The binder covered a patch of strands and loops on the copper chaperone PCu(A)C from Oceanococcus atlanticus, a surface rich in methionine and dotted with histidines and arginines.

Target sequence: MKPLLATLFVVWLSACGAPEPATPMTQAEAVSIEEAWIRETPPGAKVSAGYMRLVNAADAPARLIGATLAEAARAEIHTMFMQDGMMRMRQLENGLEIPARGQAALKVGGDHLMLMGLNTALTSGAQLSLQLQFADGSSTNISVPVKPAMGAADSHAHH

Starting binder, a 65-residue minibinder: MSEKYKKLRSGFDKLKSANRELAKAVYENFDEDEEDSMILFAIILKIDEILRKINEVLERIKRRE

This is the structural model for those sequences.
């Protein structure tokens, strides 16, 4: 009787053999993109900006290193700062770090996605496909709305 | 709404309109290889932030009235 219970236990352990461990989560899988939007432009504009909040669910830091979209020749991550009383911006050449279990922001008036060489007007209400590229070689595509410079602040233009 | 709120909203709307005109000129003439172009673009993005903050204050005032 005891040997039979041990045999059943062994059979259960064999039948419950774990599948191969999943590959480690990529940075693209670990980072959630929230509140993403792209600033609308008038016709003929050559530049715009994109904004988002990045939330990292992993126990290791992630790093956003680049982005692409069909509407721009280049997209770069830039930071803004004051130097000698002048507002300036520089590319974050090492990308934007998103701390382990933390978040980072591309926000109006701060770090931002700079969109250069626009080939079309970015009209409020359009949805653009933006590919985000991470330091581990992973990427994700998001659908990003185009909004006025004030974001939703002009929603009271109704009569 | 108070007379104070209406005057603040009026001033804000004029600033928004002026910024829209300035931004149009900056964006149409943008040249990434020109330092002044990069500076003007950065300034426009900062003005966008200031306008959003002013609107937040105006909305807080409106909710209290």
């Amino acid at each position: 009787m005891k040997p039979l219970l041990a045999t059943l236990f062994v059979v259960w352990l064999s039948a419950c053999g774990a599948p191969e461990p999943a590959t480690p989560m990529t940075q693209a899988e670990a980072v959630s993109i929230e509140e993403a939007w792209i600033r609308e432009t008038p016709p003929g504009a050559k530049v715009s900006a994109g904004y988002m909040r990045l939330v990292n669910a992993a126990d290791a830091p992630a790093r956003l290193i680049g982005a692409t979209l069909a509407e721009a020749a280049r997209a770069e991550i830039h930071t803004m700062f004051m130097q000698d009383g002048m507002m300036r911006m520089r590319q974050l050449e090492n990308g934007l770090e998103i701390p382990a279990r933390g978040q980072a922001a591309l926000k109006v008036g701060g770090d931002h996605l700079m969109l250069m060489g626009l080939n079309t007007a970015l009209t409020s209400g359009a949805q653009l496909s933006l590919q985000l590229q991470f330091a581990d070689g992973s990427s994700t595509n998001i659908s990003v709305p185009v909004k006025p410079a004030m974001g939703a602040a002009d929603s009271h233009a109704h009569h | 709404m108070s007379e104070k709120y209406k005057k603040l909203r009026s001033g804000f709307d004029k600033l928004k309109s002026a910024n829209r005109e300035l931004a149009k000129a900056v964006y149409e003439n943008f040249d990434e290889d020109e330092e002044d172009s990069m500076i003007l673009f950065a300034i426009i993005l900062k003005i966008d932030e200031i306008l959003r903050k002013i609107n937040e204050v105006l909305e807080r005032i409106k909710r209290r009235e």

All structures and binding outcomes described here came from computational prediction, and none was measured in an experiment.

The binder began as two helices joined by a loop. Its first helix reached the target's M150 and the loop around P42, while its second lay across strands bearing the target's V47, A49, H112 and M114. Each step was made on the working design, the best so far, and compared with it. Substitutions always refer to the binder.

Step 1 was K16Y, replacing a first-helix lysine that lay against the target's M150 and formed a salt bridge with D154. It was predicted to be neutral and was not kept. Tyrosine still met M150, and its ring may have made up for the lost charge pair.

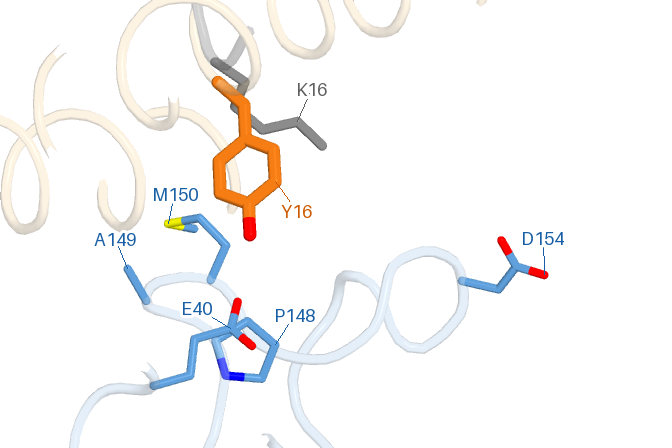
K16Y beside the target's M150 and D154, with the old side chain gray, the new one orange and target residues blue. Dashes in these pictures mark polar contacts in a single prediction; the description keeps to bonds found in a majority of the models.

Step 2 combined K24W+I39T+E49F, at positions touching the target's P42, M86 and the V108/G109 pair, respectively. Predicted binding was essentially unchanged, and the starting design stayed. The new aromatics met the same partners, threonine only grazed M86 and M87, and the binder's K46 gained a hydrogen bond to the target's G109 backbone. Small gains and losses may have cancelled.

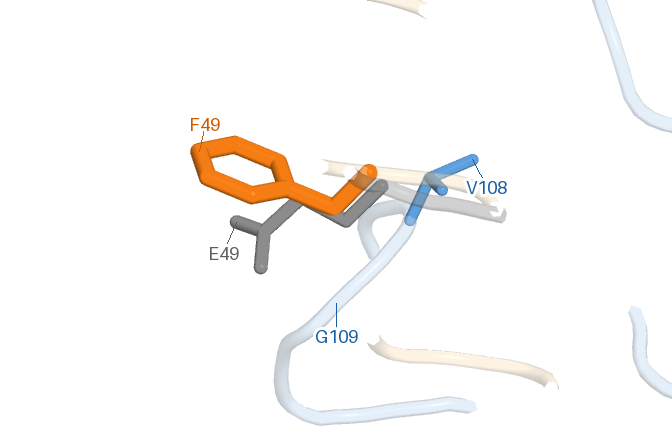
E49F with the target's V108 and G109.

Step 3, N19H, changed a first-helix asparagine with no consistent target contact. The variant was expected to be a stronger binder and became the working design. Histidine merely brushed the target's R39, too little contact to explain the gain.

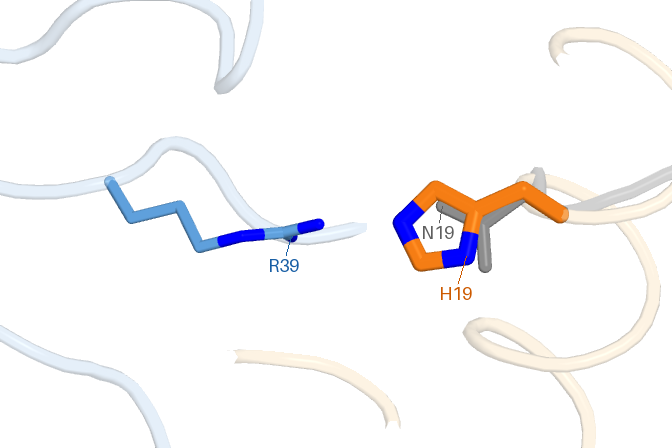
N19H with the target's R39.

Step 4 introduced D48T+E49P in the second helix, where D48 formed a salt bridge with the target's R39 and E49 rested on V108 and G109. The pair was predicted to be strongly deleterious and was dropped. Threonine hydrogen-bonded to R39 and touched A149, proline kept only V108, and the binder shifted, its K24 leaving the target's P42 and its Y27 leaving R39. Either the lost charge pair or a proline disrupting the helix could have been responsible.

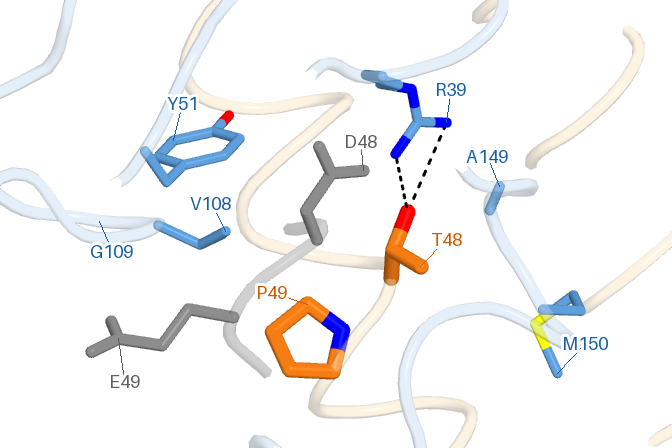
D48T+E49P with the target's R39, V108, G109 and A149.

Step 5 was K24W+E32F+E35K. K24 touched the target's P42, loop residue E32 paired with R74 and touched M116, and E35 paired with R88. The set was predicted to weaken binding and was discarded. Tryptophan stayed on P42 and phenylalanine met V47 and M116, but both salt bridges were gone and the new lysine sat near the positive R88. The charge changes were the likeliest cause.

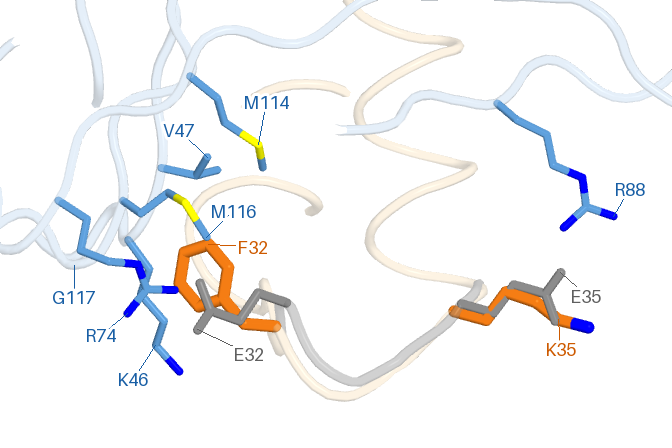
E32F+E35K with the target's V47, R74, R88 and M116.

Step 6 brought Y27F+A42K. Y27, in the first helix, hydrogen-bonded to the target's R39 and lay against R39, P42, A45 and V47; A42, in the second, touched M87 and M89. Predicted binding was stronger, and both substitutions entered the working design. Phenylalanine kept the tyrosine's packing without its hydroxyl, and its backbone hydrogen-bonded to that of the target's K46. Lysine lay along M80 and M89, while the binder's M38 moved from M89 to H78 and its E35 lost the bridge to R88. Lysine's long stem may have suited the methionines, though neither substitution was tested alone.

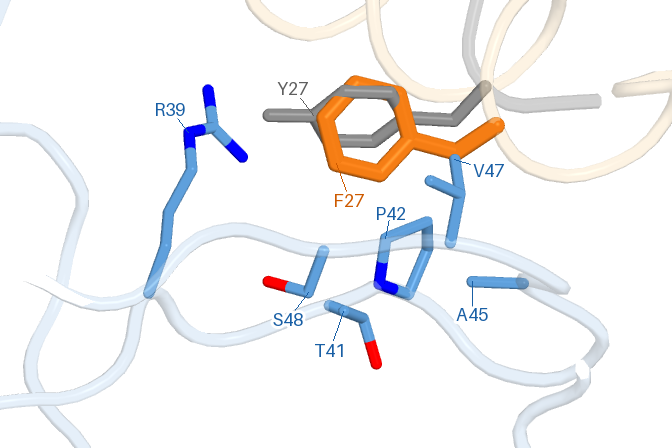
Y27F with the target's R39, P42, A45 and V47.

In step 7, E32Q+L45T removed the charge facing the target's R74 and a second-helix leucine seated on A49 and H112. This was expected to hurt severely and was not adopted. No reliable arrangement of the complex emerged, so new contacts could not be read. A short, polar threonine may have filled the leucine's site poorly, with the lost charge possibly adding to the damage.

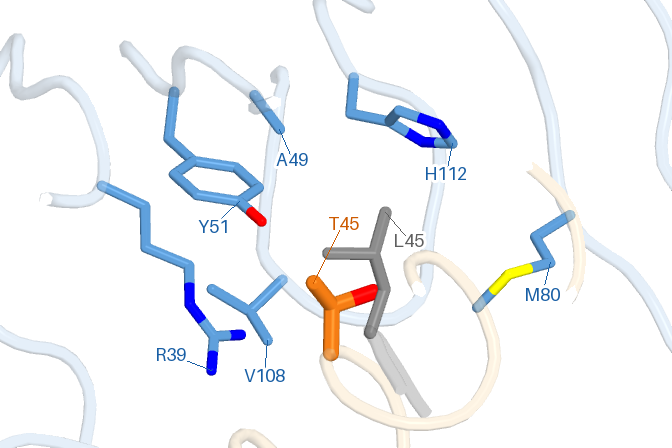
L45T with the target's A49, Y51, M80 and H112.

Step 8, K24Y, replaced the lysine lying on the target's P42. It was predicted to be neutral, leaving the working design as it was. Tyrosine also lay on P42, suggesting that a lysine stem served this proline about as well as a ring.

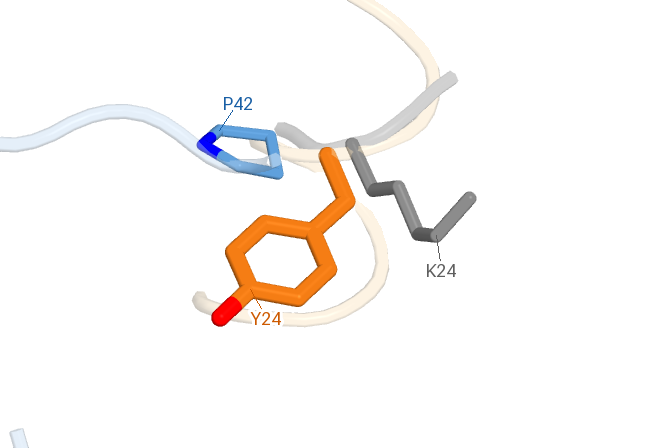
K24Y with the target's P42.

Step 9 joined M1S+K42M+K62H. Of the old residues, only K42 touched the target consistently, at M80 and M89. The variant was expected to be a weaker binder and was set aside. Methionine touched M80, M87, R88 and M89, and the binder's M38 swung from H78 back to M89, while the other new residues stayed clear of the target. Position 42 was the likeliest cause, which suggested that lysine offered more than a nonpolar stem.

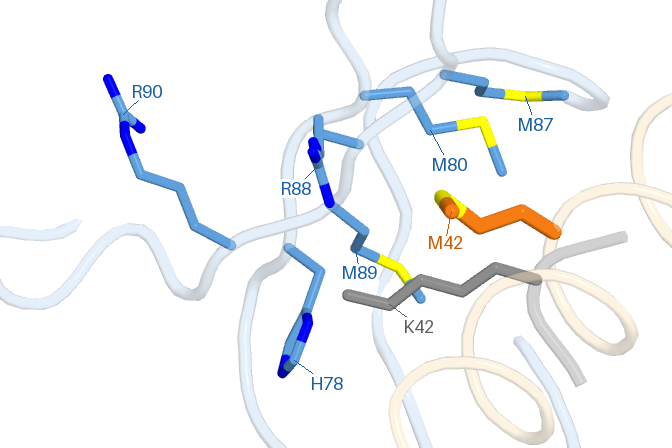
K42M with the target's H78, M80, M87, R88 and M89.

Step 10 was F27V+M38N. F27 lay against the target's R39, P42, A45 and V47, and M38, in the second helix, against H78 and M114. Predicted binding was far weaker, and neither was kept. Valine no longer reached R39, asparagine met only M89, and the binder's R52 came away from V108 and M150. Shortening both hydrophobic side chains, and making one polar, probably left the interface underfilled.

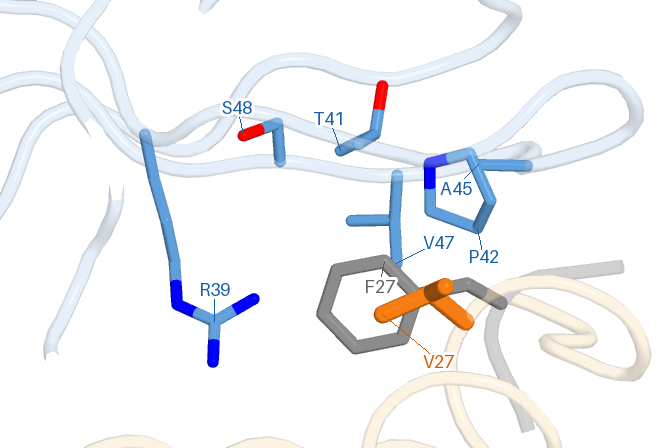
F27V with the target's R39, P42, A45 and V47.

Step 11, R52D, reversed the charge of a second-helix arginine that touched the target's V108 and M150 and hydrogen-bonded to the A149 backbone. It was expected neither to help nor to hurt, and arginine stayed. Aspartate only skimmed V108 and M150, while the binder's F12 gained contact with M150, perhaps compensating.

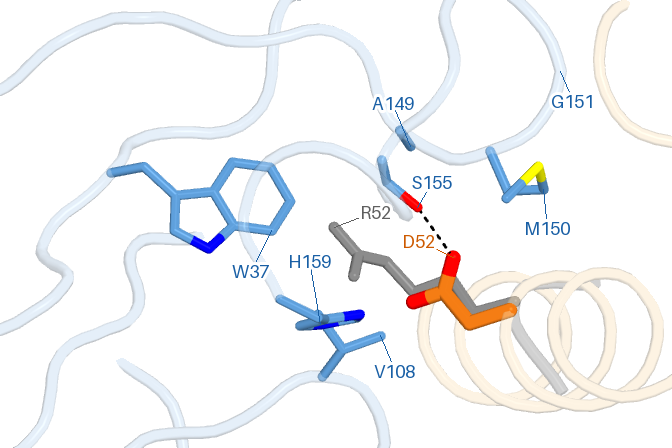
R52D with the target's V108, A149 and M150.

Step 12 tried R52N at the same arginine. This too was predicted to be neutral and was not retained. Asparagine kept only the M150 contact. Taken with the aspartate result, this implied that the arginine's charge and hydrogen bond were dispensable.

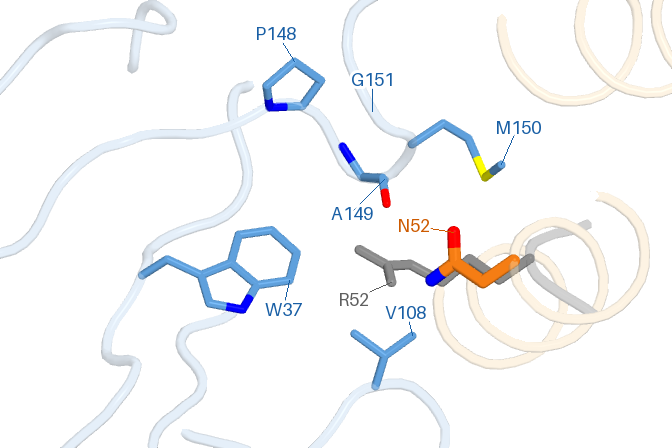
R52N with the target's V108, A149 and M150.

Step 13 paired E28D+L45I. Loop residue E28 lightly touched the target's P43 to K46, and L45 sat on A49 and H112. The pair was predicted to weaken binding greatly and was rejected. Aspartate made no lasting contact, isoleucine met R39 and V108 instead, and the binder slid, losing the backbone hydrogen bond to the target's K46. Isoleucine branches closer to the backbone than leucine, so shape may have mattered here, although E28D could have contributed.

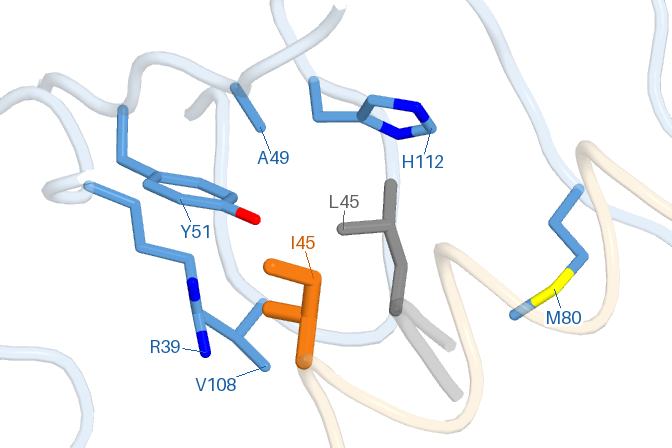
L45I with the target's R39, A49, V108 and H112.

Step 14 was K16Y+F27M+E28P. By then K16 only grazed the target's M150, F27 lay against R39, P42, A45 and V47, and E28 skirted the neighboring loop. The set was predicted to be beneficial, and all three were carried forward. Tyrosine and the binder's F12 both settled on M150. Methionine gave up R39 but added T41 and S48, keeping the backbone bond to K46, and proline nestled against P42, G44 and A45. Since K16Y alone had been predicted neutral in the starting design, a closer fit to the target's loop was the more plausible, though unproven, source of the gain.

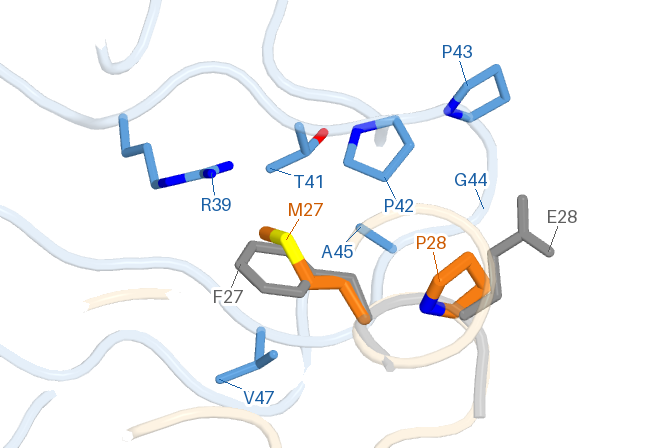
F27M+E28P with the target's T41, P42, G44, A45 and V47.

Step 15 made D13K+F41L. D13, in the first helix, brushed the target's H156, and F41, in the second, covered V47, S48 and M114. The change was expected to hurt and was not kept. Leucine held V47 and M114 but lost S48, while lysine hydrogen-bonded to the backbone of H159 and other binder residues also met the target's tail. Those contacts with a probably flexible end may not have repaid the loss of the ring.

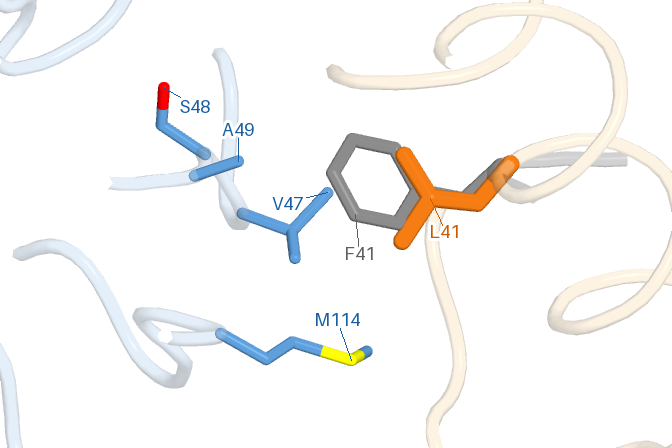
F41L with the target's V47, S48 and M114.

Step 16 combined F12M+K42R+D48N. F12 touched the target's M150 and D48 paired with R39; K42 now hydrogen-bonded to H78 and H112 while lying along M80 and M89. The variant was expected to be a much weaker binder and was discarded. The complex could not be modelled with confidence. Arginine's broad head may not have fitted between the histidines, and asparagine could not form the salt bridge, but the effects could not be separated.

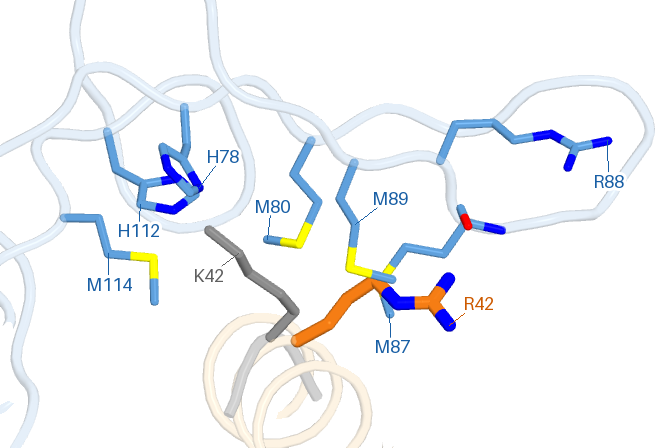
K42R, laid onto the earlier design's pose, with the target's H78, M80, M89 and H112.

Step 17, A23G, trimmed a first-helix alanine in faint contact with the target's R39 and P42. Predicted binding was about the same, and alanine remained. Glycine still grazed P42, and the binder's M27 lost S48. The methyl group apparently contributed little.

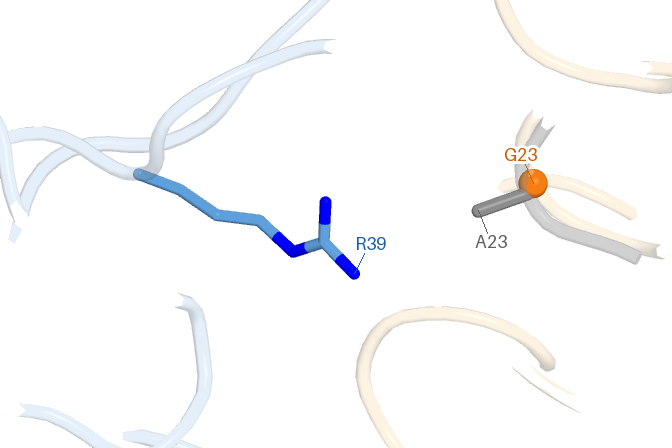
A23G with the target's R39.

Step 18 was D13A+I44F+K46E, all at lightly engaged positions: D13 near the target's H156, I44 near R39, and K46 near M80, M82, M87 and G109. It was predicted to be deleterious and was dropped. Alanine lost contact, phenylalanine lay against R39, and glutamate only brushed M80. The binder's L45 lost H112, and its R52 lost V108 and A149, so the bulkier ring or the charge reversal may have unseated the second helix.

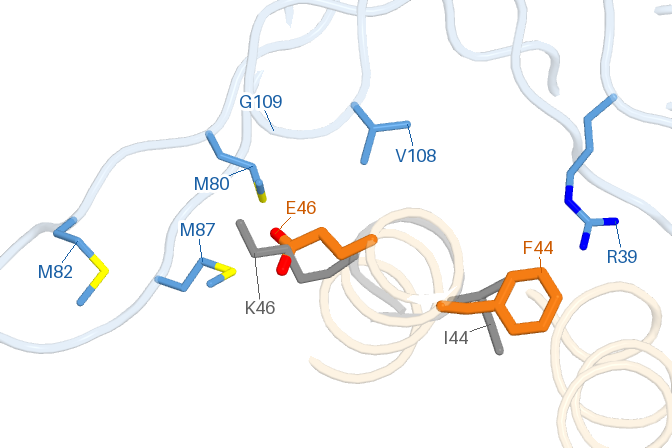
I44F and K46E with the target's R39, M80, M82, M87 and G109.

Step 19, L45H, changed only the leucine on the target's A49 and H112. Predicted binding was much weaker, and leucine was retained. Histidine left A49, hydrogen-bonded to Y51 and the G109 backbone, and touched M80, V108 and H112. Despite these extra contacts, a polar ring was probably a poor match for a site that suited leucine's shape and nonpolar surface.

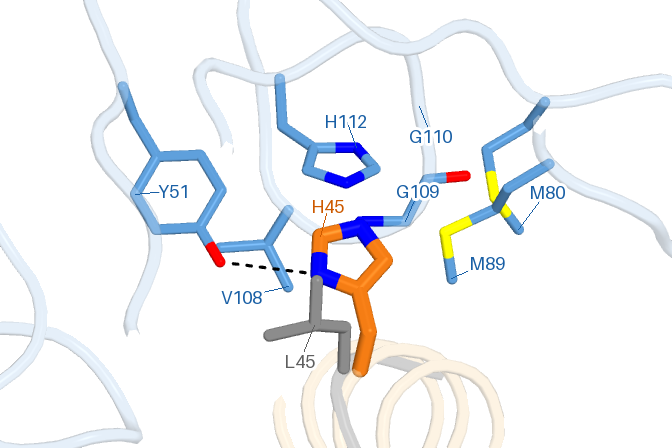
L45H with the target's Y51, M80, V108, G109 and H112.

The best design was the one from step 14, carrying K16Y+N19H+Y27M+E28P+A42K relative to the start. It was expected to be a far stronger binder than the starting design, and its interface was modelled with confidence.

Final binder: MSEKYKKLRSGFDKLYSAHRELAKAVMPNFDEDEEDSMILFKIILKIDEILRKINEVLERIKRRE

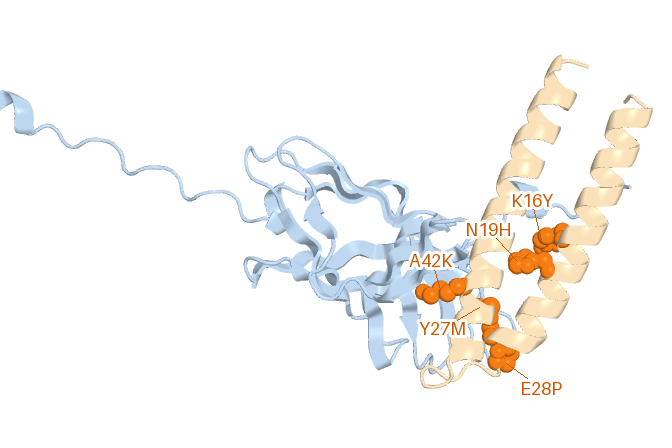
The final complex, with the target pale blue, the binder pale orange and side chains that differ from the start as orange spheres.

Against this target, the predictions favored a closely fitted hydrophobic center: binder L45 on the target's A49 and H112, with F41 and M38 over the V47 and M114 patch. Leucine at 45 had the firmest support, since every variant lacking it was predicted to bind far more weakly, including one with no other change. The predictions also favored methionine and proline at binder positions 27 and 28 against the target's P42 loop, lysine at 42 reaching H78 and H112 past the methionines, and acids at 32 and 48 facing R74 and R39, though these preferences came from combined substitutions. Histidine at 19 was favored for unclear reasons. The binder's F12, Y16 and L51 covered the target's M150, while positions 16, 23, 24 and 52 tolerated the single changes tried. The predictions argued against smaller or more polar residues in the hydrophobic center, proline within the second helix, lysine at 35 facing the target's R88, and treating extra contacts as evidence of a better fit.